# Reading the interface between a helical minibinder and a GRF-type zinc finger protein

The target is a zinc finger GRF-type domain-containing protein from Thermoprotei, or possibly one domain of it. The binder is a 94-residue minibinder.

Target sequence: MSLTPDEREPDKEDGKRRWVIKMIKSAKSQHKLCPYYDKKTQICFLMVTMNNQQGKCDREGRFDGCPMFTNFLERVYDDYTAKKKVLPNSFQDIVWGITSI

Starting design: SMNKFEQDLLKSARIAIRKDLKELLKEKGKEEQFDELFDLTMRKVASFIDVHSFIFDDVEKNRSKKQKADIVELITEILVNLSREYVEKIIANQ

The starting design lays its second and third helices against a largely hydrophobic surface. At the center, binder F48, H52 and I78 all pack on target Y36 and F45, and binder F56 and I75 also meet target F45. To one side, binder F54 rests against target F72, R75, V76 and D79. Elsewhere, binder K44, L82 and Y86 gather around target W96. Polar contacts complete the site: binder D50 and E77 form salt bridges with target K85 and K40, respectively, and binder R63 makes hydrogen bonds from the loop between the two helices.

All structures here are predicted, and designs are ranked by a computational score, not by experiment. Each trial edits the best design so far and is compared with it. In the close-ups, the old side chain is gray, the new one orange and the target's residues blue.

## The connecting loop and the second helix

Trial 1 is R63S. The binder's arginine hydrogen-bonded to the backbone of target V48 and T49, and it both packed on and hydrogen-bonded to target N52. Serine makes no steady contact with the target. The design ranked about the same. A long, flexible side chain must give up motion and hydration to form such bonds, which may leave little net benefit.

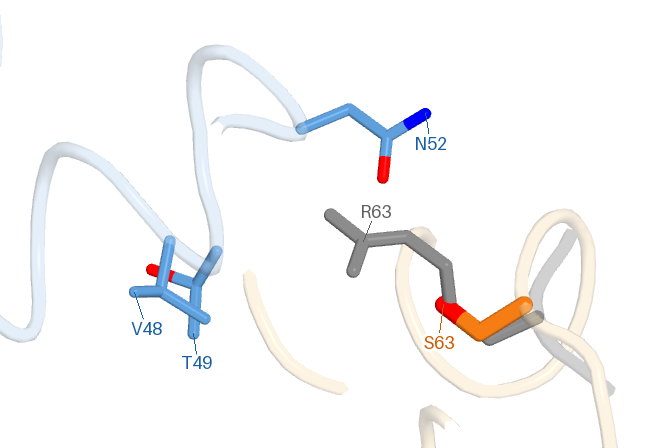
Binder R63S, shown with target V48, T49 and N52. Here and below, any dashes link polar atoms that lie close in one sampled model; the text follows the consensus of the predictions, so the two can differ.

Trial 2 combines F54I with K89E. Binder F54 lay against target F72, R75, V76 and D79, while binder K89 only grazed target Q30. Isoleucine keeps just target R75 and D79, the glutamate has no steady partner, and binder F48 loses its packing on target Y36. The design ranked worse. A smaller, branched side chain probably covers this patch less well than an aromatic ring, although the charge reversal could also contribute.

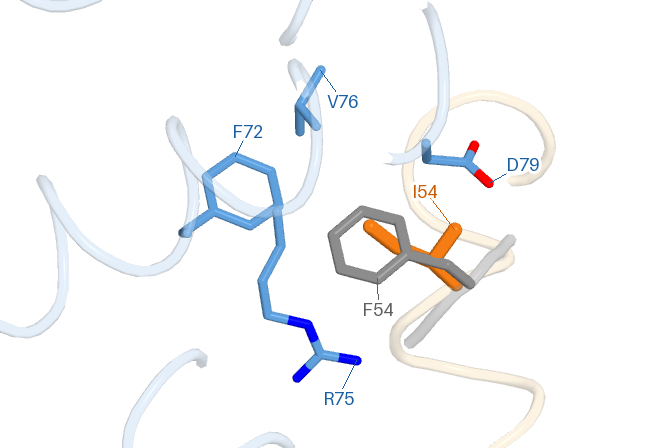
Binder F54I, shown with target F72, R75, V76 and D79.

Trial 3 changes two neighbors, V51D and H52L. Binder V51 packed on target Y80 and I94, and binder H52 sat among target Y36, F45 and F72, hydrogen-bonding to the tyrosine. The aspartate trades the valine's packing for a salt bridge to target K85, which binder D50 loses. Leucine retains only target F45 and F72. Binder F48 also comes off target Y36, and binder F54 off target F72.

The design ranked far worse. The likely costs are a charge placed on a hydrophobic patch and a ring removed from an aromatic cluster, with one salt bridge merely replacing another. The share of each edit is unknown.

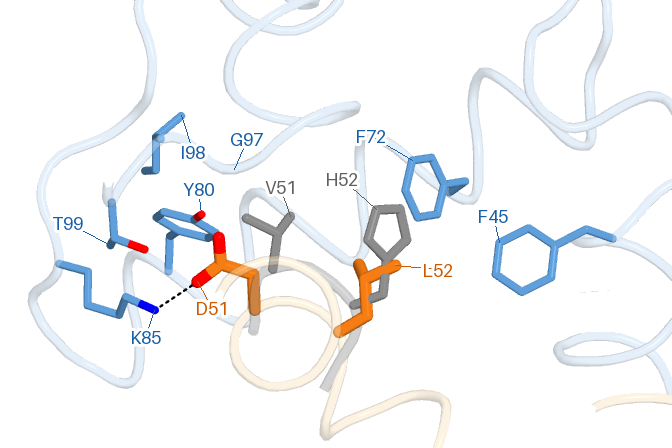
Binder V51D and H52L, shown with target F45, F72, Y80, K85, G97, I98 and T99.

Trial 4 pairs F54W with Y86M. Binder F54 covered target F72, R75, V76 and D79, and binder Y86 packed on target W96 and I98. Tryptophan exchanges target V76 for M50, while methionine barely reaches target W96. Binder H52 picks up target V95, but binder D50 loses its salt bridge and binder V51 leaves target I94. The ranking was about the same. Position 54 appears to accept a larger ring, though gains and losses may be cancelling.

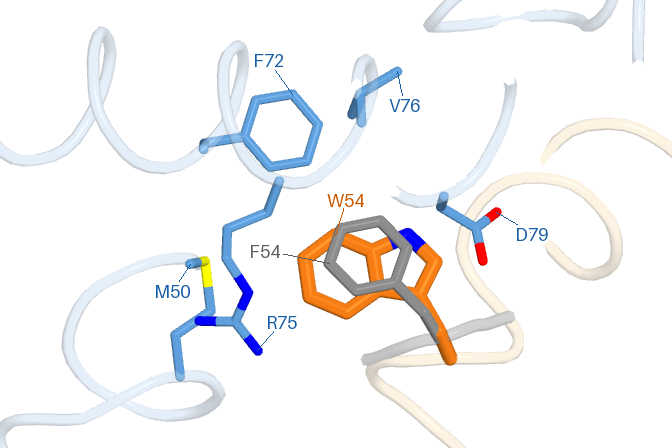
Binder F54W, shown with target M50, F72, R75, V76 and D79.

## The polar edge and the surface around target W96

Trial 5 makes R63I and E77K together. Binder R63 was hydrogen-bonded to target V48, T49 and N52, and binder E77 was paired with target K40. Isoleucine only brushes target V48, and lysine scarcely touches target D38 and T41. The design ranked worse. Since the arginine's contacts were dispensable in trial 1, the cause may be a salt bridge lost without replacement, a branched residue that suits the loop poorly, or the two changes together.

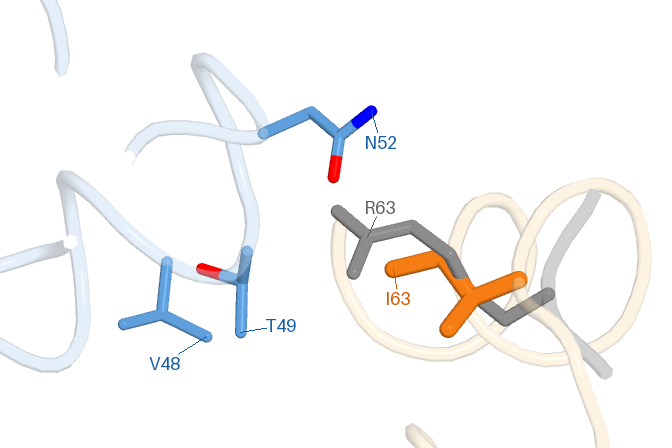
Binder R63I, shown with target V48, T49 and N52.

Trial 6 introduces S83L and Y86E on the third helix. Binder S83 barely reached target W96, whereas binder Y86 packed on both target W96 and I98. Both new side chains pack on the tryptophan, but neither holds target I98, and binder F48 loses target Y36. The design ranked about the same. The leucine's added packing may offset the loss of the tyrosine, or both positions may simply matter little.

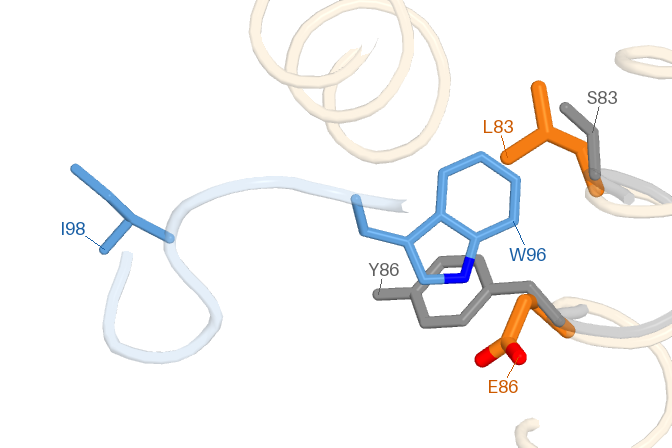
Binder Y86E and S83L, shown with target W96 and I98.

Trial 7 is K44W. The binder's lysine lay against target W96. Tryptophan packs on target V95 and W96 and hydrogen-bonds to their backbone. The ranking stayed about the same, which the richer contacts do not explain. Possibly the hydrocarbon portion of lysine already supplies most of the useful cover at this spot.

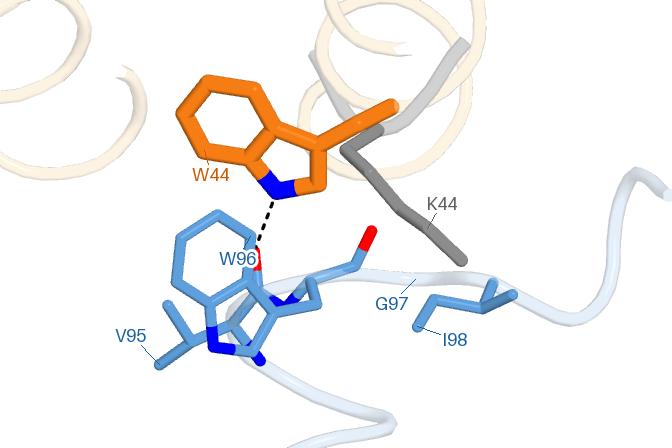
Binder K44W, shown with target V95, W96, G97 and I98.

Trial 8 is S47G, about one turn farther along the second helix. Binder S47 had no steady target contact. Glycine lightly touches target W96 and G97, and the surrounding contacts shift: binder H52 gains target V95, while binder F48 loses target Y36 and binder Y86 loses target W96.

The design ranked better and became the running best. Glycine usually destabilizes a helix, but its lack of a side chain lets another surface come very close. Removing the serine may allow this helix to settle more comfortably against the target.

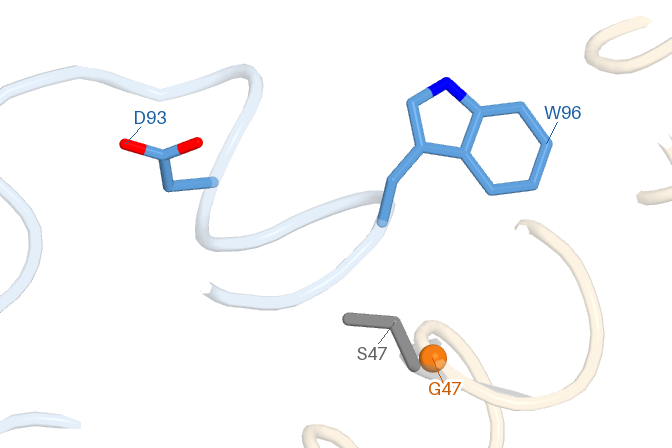
Binder S47G, shown with target D93 and W96.

## The aromatic center and the third helix

Trial 9 combines F48D with R63L. In the running best, binder F48 packed on target F45, V95 and W96, and binder R63 kept its bonds to target V48, T49 and N52. The variant has no confident pose, so no new contacts can be assigned. It ranked far worse. Aspartate at position 48 is the likelier cause, since a carboxylate would have to shed water to enter this hydrophobic site and the arginine had already proved replaceable. Neither edit was tested alone, however.

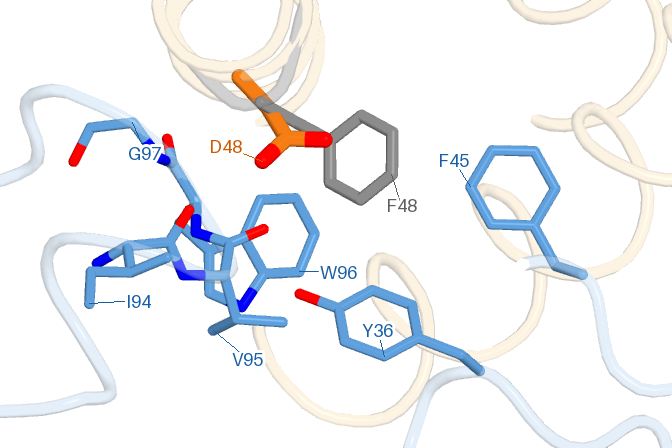
Binder F48D, shown with target Y36, F45, I94, V95, W96 and G97.

Trial 10 is S83M. Binder S83 made only glancing contact with target W96. Methionine, despite its length, does no more, although binder K89 gains a hydrogen bond to the backbone of target Q30. The design ranked about the same. Together with the leucine in trial 6, this suggests that extra hydrophobic bulk at position 83 is tolerated but earns little.

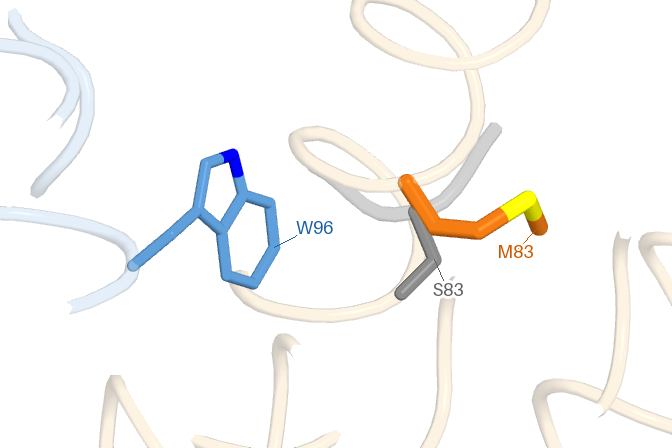
Binder S83M, shown with target W96.

Trial 11 is E77R. In the running best, binder E77 no longer showed its original salt bridge and barely touched target D38, another acid. Arginine packs on target D38 and forms a salt bridge with it, while also lying near the like charge of target K40.

The design ranked better and became the running best. Pairing with the aspartate probably outweighs repulsion from the target's lysine. Positive charge alone may not suffice, because binder K77 made no such bridge in trial 5, albeit in a different background. Arginine's longer reach and broad guanidinium group may suit the geometry better.

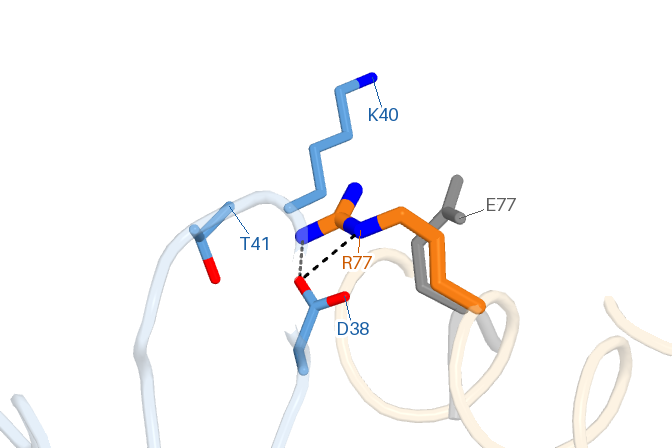
Binder E77R, shown with target D38, K40 and T41.

Trial 12 is H52F. Binder H52 hydrogen-bonded to target Y36 and packed on target Y36, F45, F72 and V95. Phenylalanine keeps the three aromatic partners and adds target L46, giving up the hydrogen bond and the valine. Binder I78 gains target D38, while binder F48, F54 and I55 lose target V95, F72 and F45, respectively.

The design ranked about the same. The hydrogen bond thus seems optional when a ring still fills the site. Any benefit from the larger, more hydrophobic ring may be spent in displacing its neighbors.

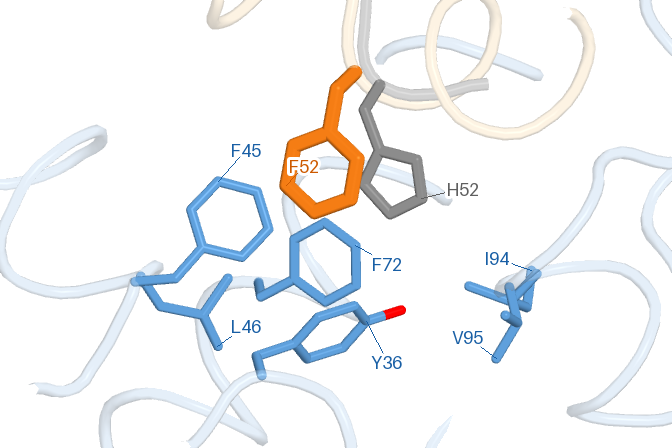
Binder H52F, shown with target Y36, F45, L46, F72, I94 and V95.

## The loop facing target V48, T49 and N52

Trial 13 applies R63S to the current design. Binder R63 still engaged the backbone of target V48 and T49 as well as target N52. Serine again finds no steady partner, and a salt bridge appears between binder D58 and target R75. The ranking was about the same. The new bridge could be compensating, but trial 1 gave the same result without it, so the loop's bonds probably count for little.

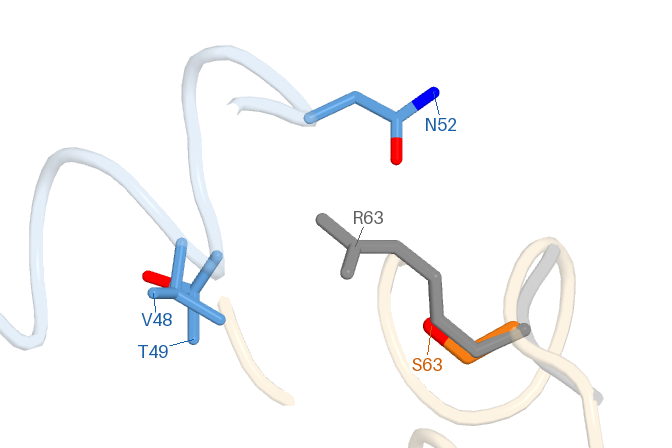
Binder R63S, shown with target V48, T49 and N52.

Trial 14 is R63Y. Where the binder's arginine bonded to three target residues, tyrosine keeps a hydrogen bond to the backbone of target V48. Binder D58 again pairs with target R75. The design ranked about the same. The loop apparently has room for a ring, with no evident advantage from preserving part of the polar network.

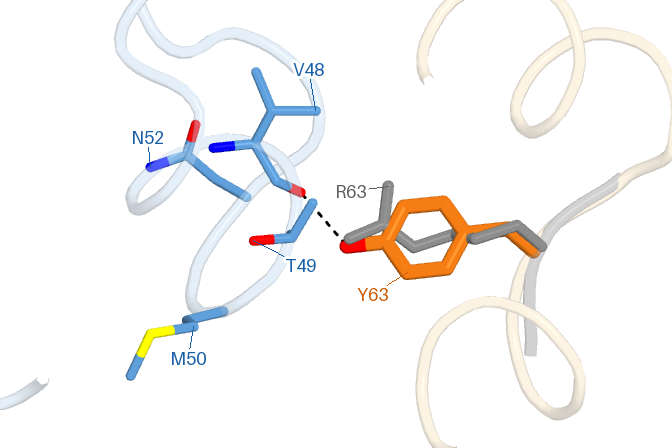
Binder R63Y, shown with target V48, T49, M50 and N52.

Trial 15 is R63A, which cuts the side chain that reached target V48, T49 and N52 down to a methyl group. Alanine has no steady target contact, though binder I71 now packs on target T49. The design ranked about the same. As with serine, the simplest reading is that the helices hold the pose without help from this side chain.

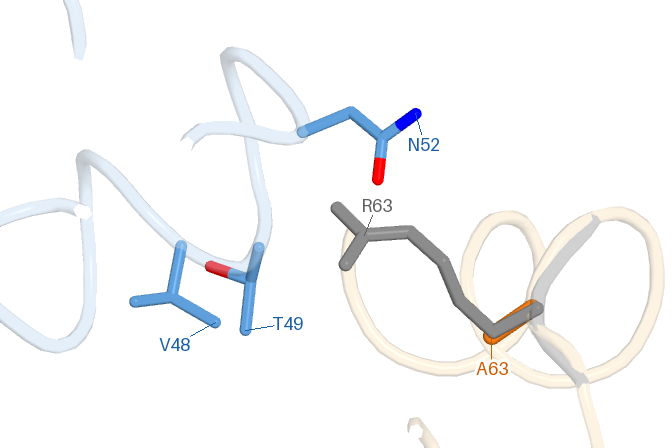
Binder R63A, shown with target V48, T49 and N52.

## Along the second helix to target F45

Trial 16 is Q33L, early in the second helix. Binder Q33 had no steady contact with the target, and leucine has none either. The design ranked about the same. Both residues are comfortable in helices, so an exchange away from the interface probably leaves the recognition surface as it was.

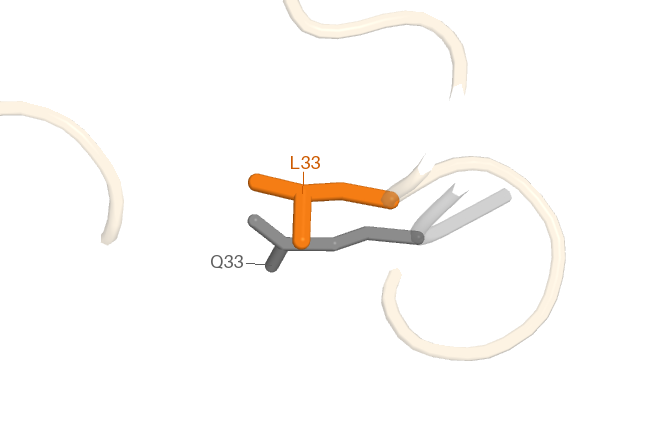
Binder Q33L, with no target residue close enough to be drawn.

Trial 17 is F48V. The binder's phenylalanine spanned target F45, V95 and W96. Valine reaches only target W96. Binder H52 shifts from target F45 and V95 to target I94, binder L74 loses target V48, and binder Y86 regains target W96.

The design ranked worse. This single edit suggests that hydrophobic character is not enough at position 48. The ring's size and reach probably fill the site and help keep neighboring side chains on their partners.

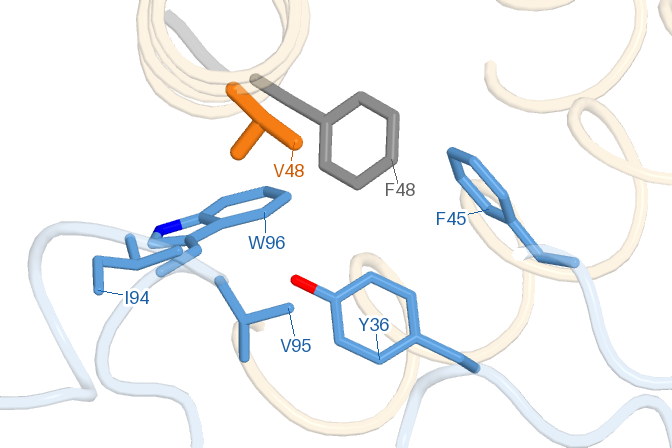
Binder F48V, shown with target Y36, F45, I94, V95 and W96.

Trial 18 combines H52F with I75G. Binder H52 packed on target Y36, F45, F72 and V95, with a hydrogen bond to the tyrosine, and binder I75 packed on target F45. The phenylalanine meets target Y36, F45, L46 and F72, while glycine barely touches target F45. Binder I78 gains target Y37 and D38. As in trial 12, binder F48, F54 and I55 lose target V95, F72 and F45, respectively.

The design ranked better and became the running best. H52F alone was neutral in this same background, so I75G makes the difference when binder F52 is present. Removing the isoleucine may make room for the larger ring and let the third helix approach the target's loop at Y37. Whether I75G would help by itself was not tested.

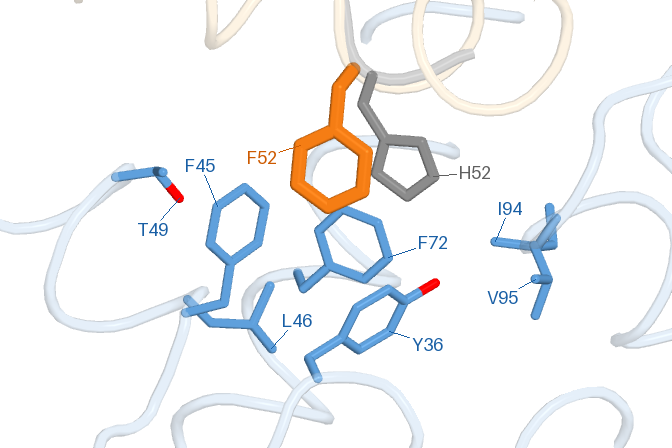
Binder H52F, shown with target Y36, F45, L46, T49, F72, I94 and V95.

## The whole interface

The best design overall is that of trial 18, which carries S47G, H52F, I75G and E77R. It ranked far better than the start, and its predicted interface is confident.

Final design: SMNKFEQDLLKSARIAIRKDLKELLKEKGKEEQFDELFDLTMRKVAGFIDVFSFIFDDVEKNRSKKQKADIVELGTRILVNLSREYVEKIIANQ

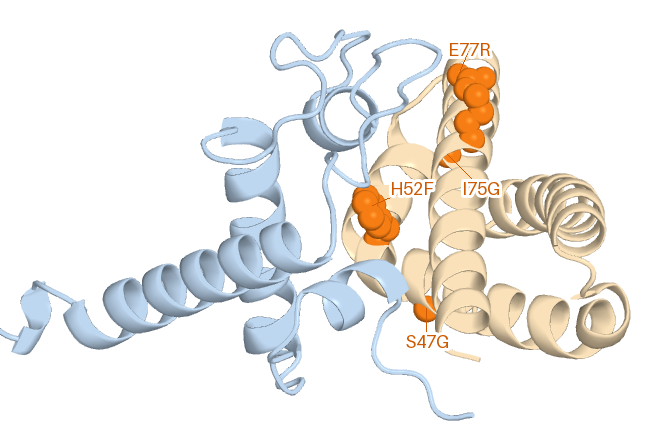
The whole final complex, with the target in pale blue, the binder in pale orange and the side chains that differ from the start as orange spheres.

The predictions favor a binder that surrounds target Y36 and F45 with well-fitted hydrophobic side chains. Binder F48, F52 and I78 touch both in the final design. Phenylalanine is preferred at position 48, and position 52 accepts histidine or phenylalanine, with the top-ranked design pairing F52 with G75. Beside this center, the rankings are consistent with a nonpolar residue at binder position 51 and a broad aromatic ring at 54. Binder I55, F56, V59, I71, L74 and L82 extend the packing, although they, like I78, were never varied.

Around the core, the predictions favor glycine at binder position 47, apparently for clearance, and arginine at 77, where it can pair with target D38. Binder positions 33, 44, 63, 83 and 86 each accepted quite different side chains, and added contacts there brought no clear rise in rank. The changes to avoid are shrinking binder F48 and, on the evidence of paired edits, placing an acid at 48 or 51, replacing the ring at 52 or 54 with an aliphatic side chain, or stripping the polar contacts from 63 and 77 together.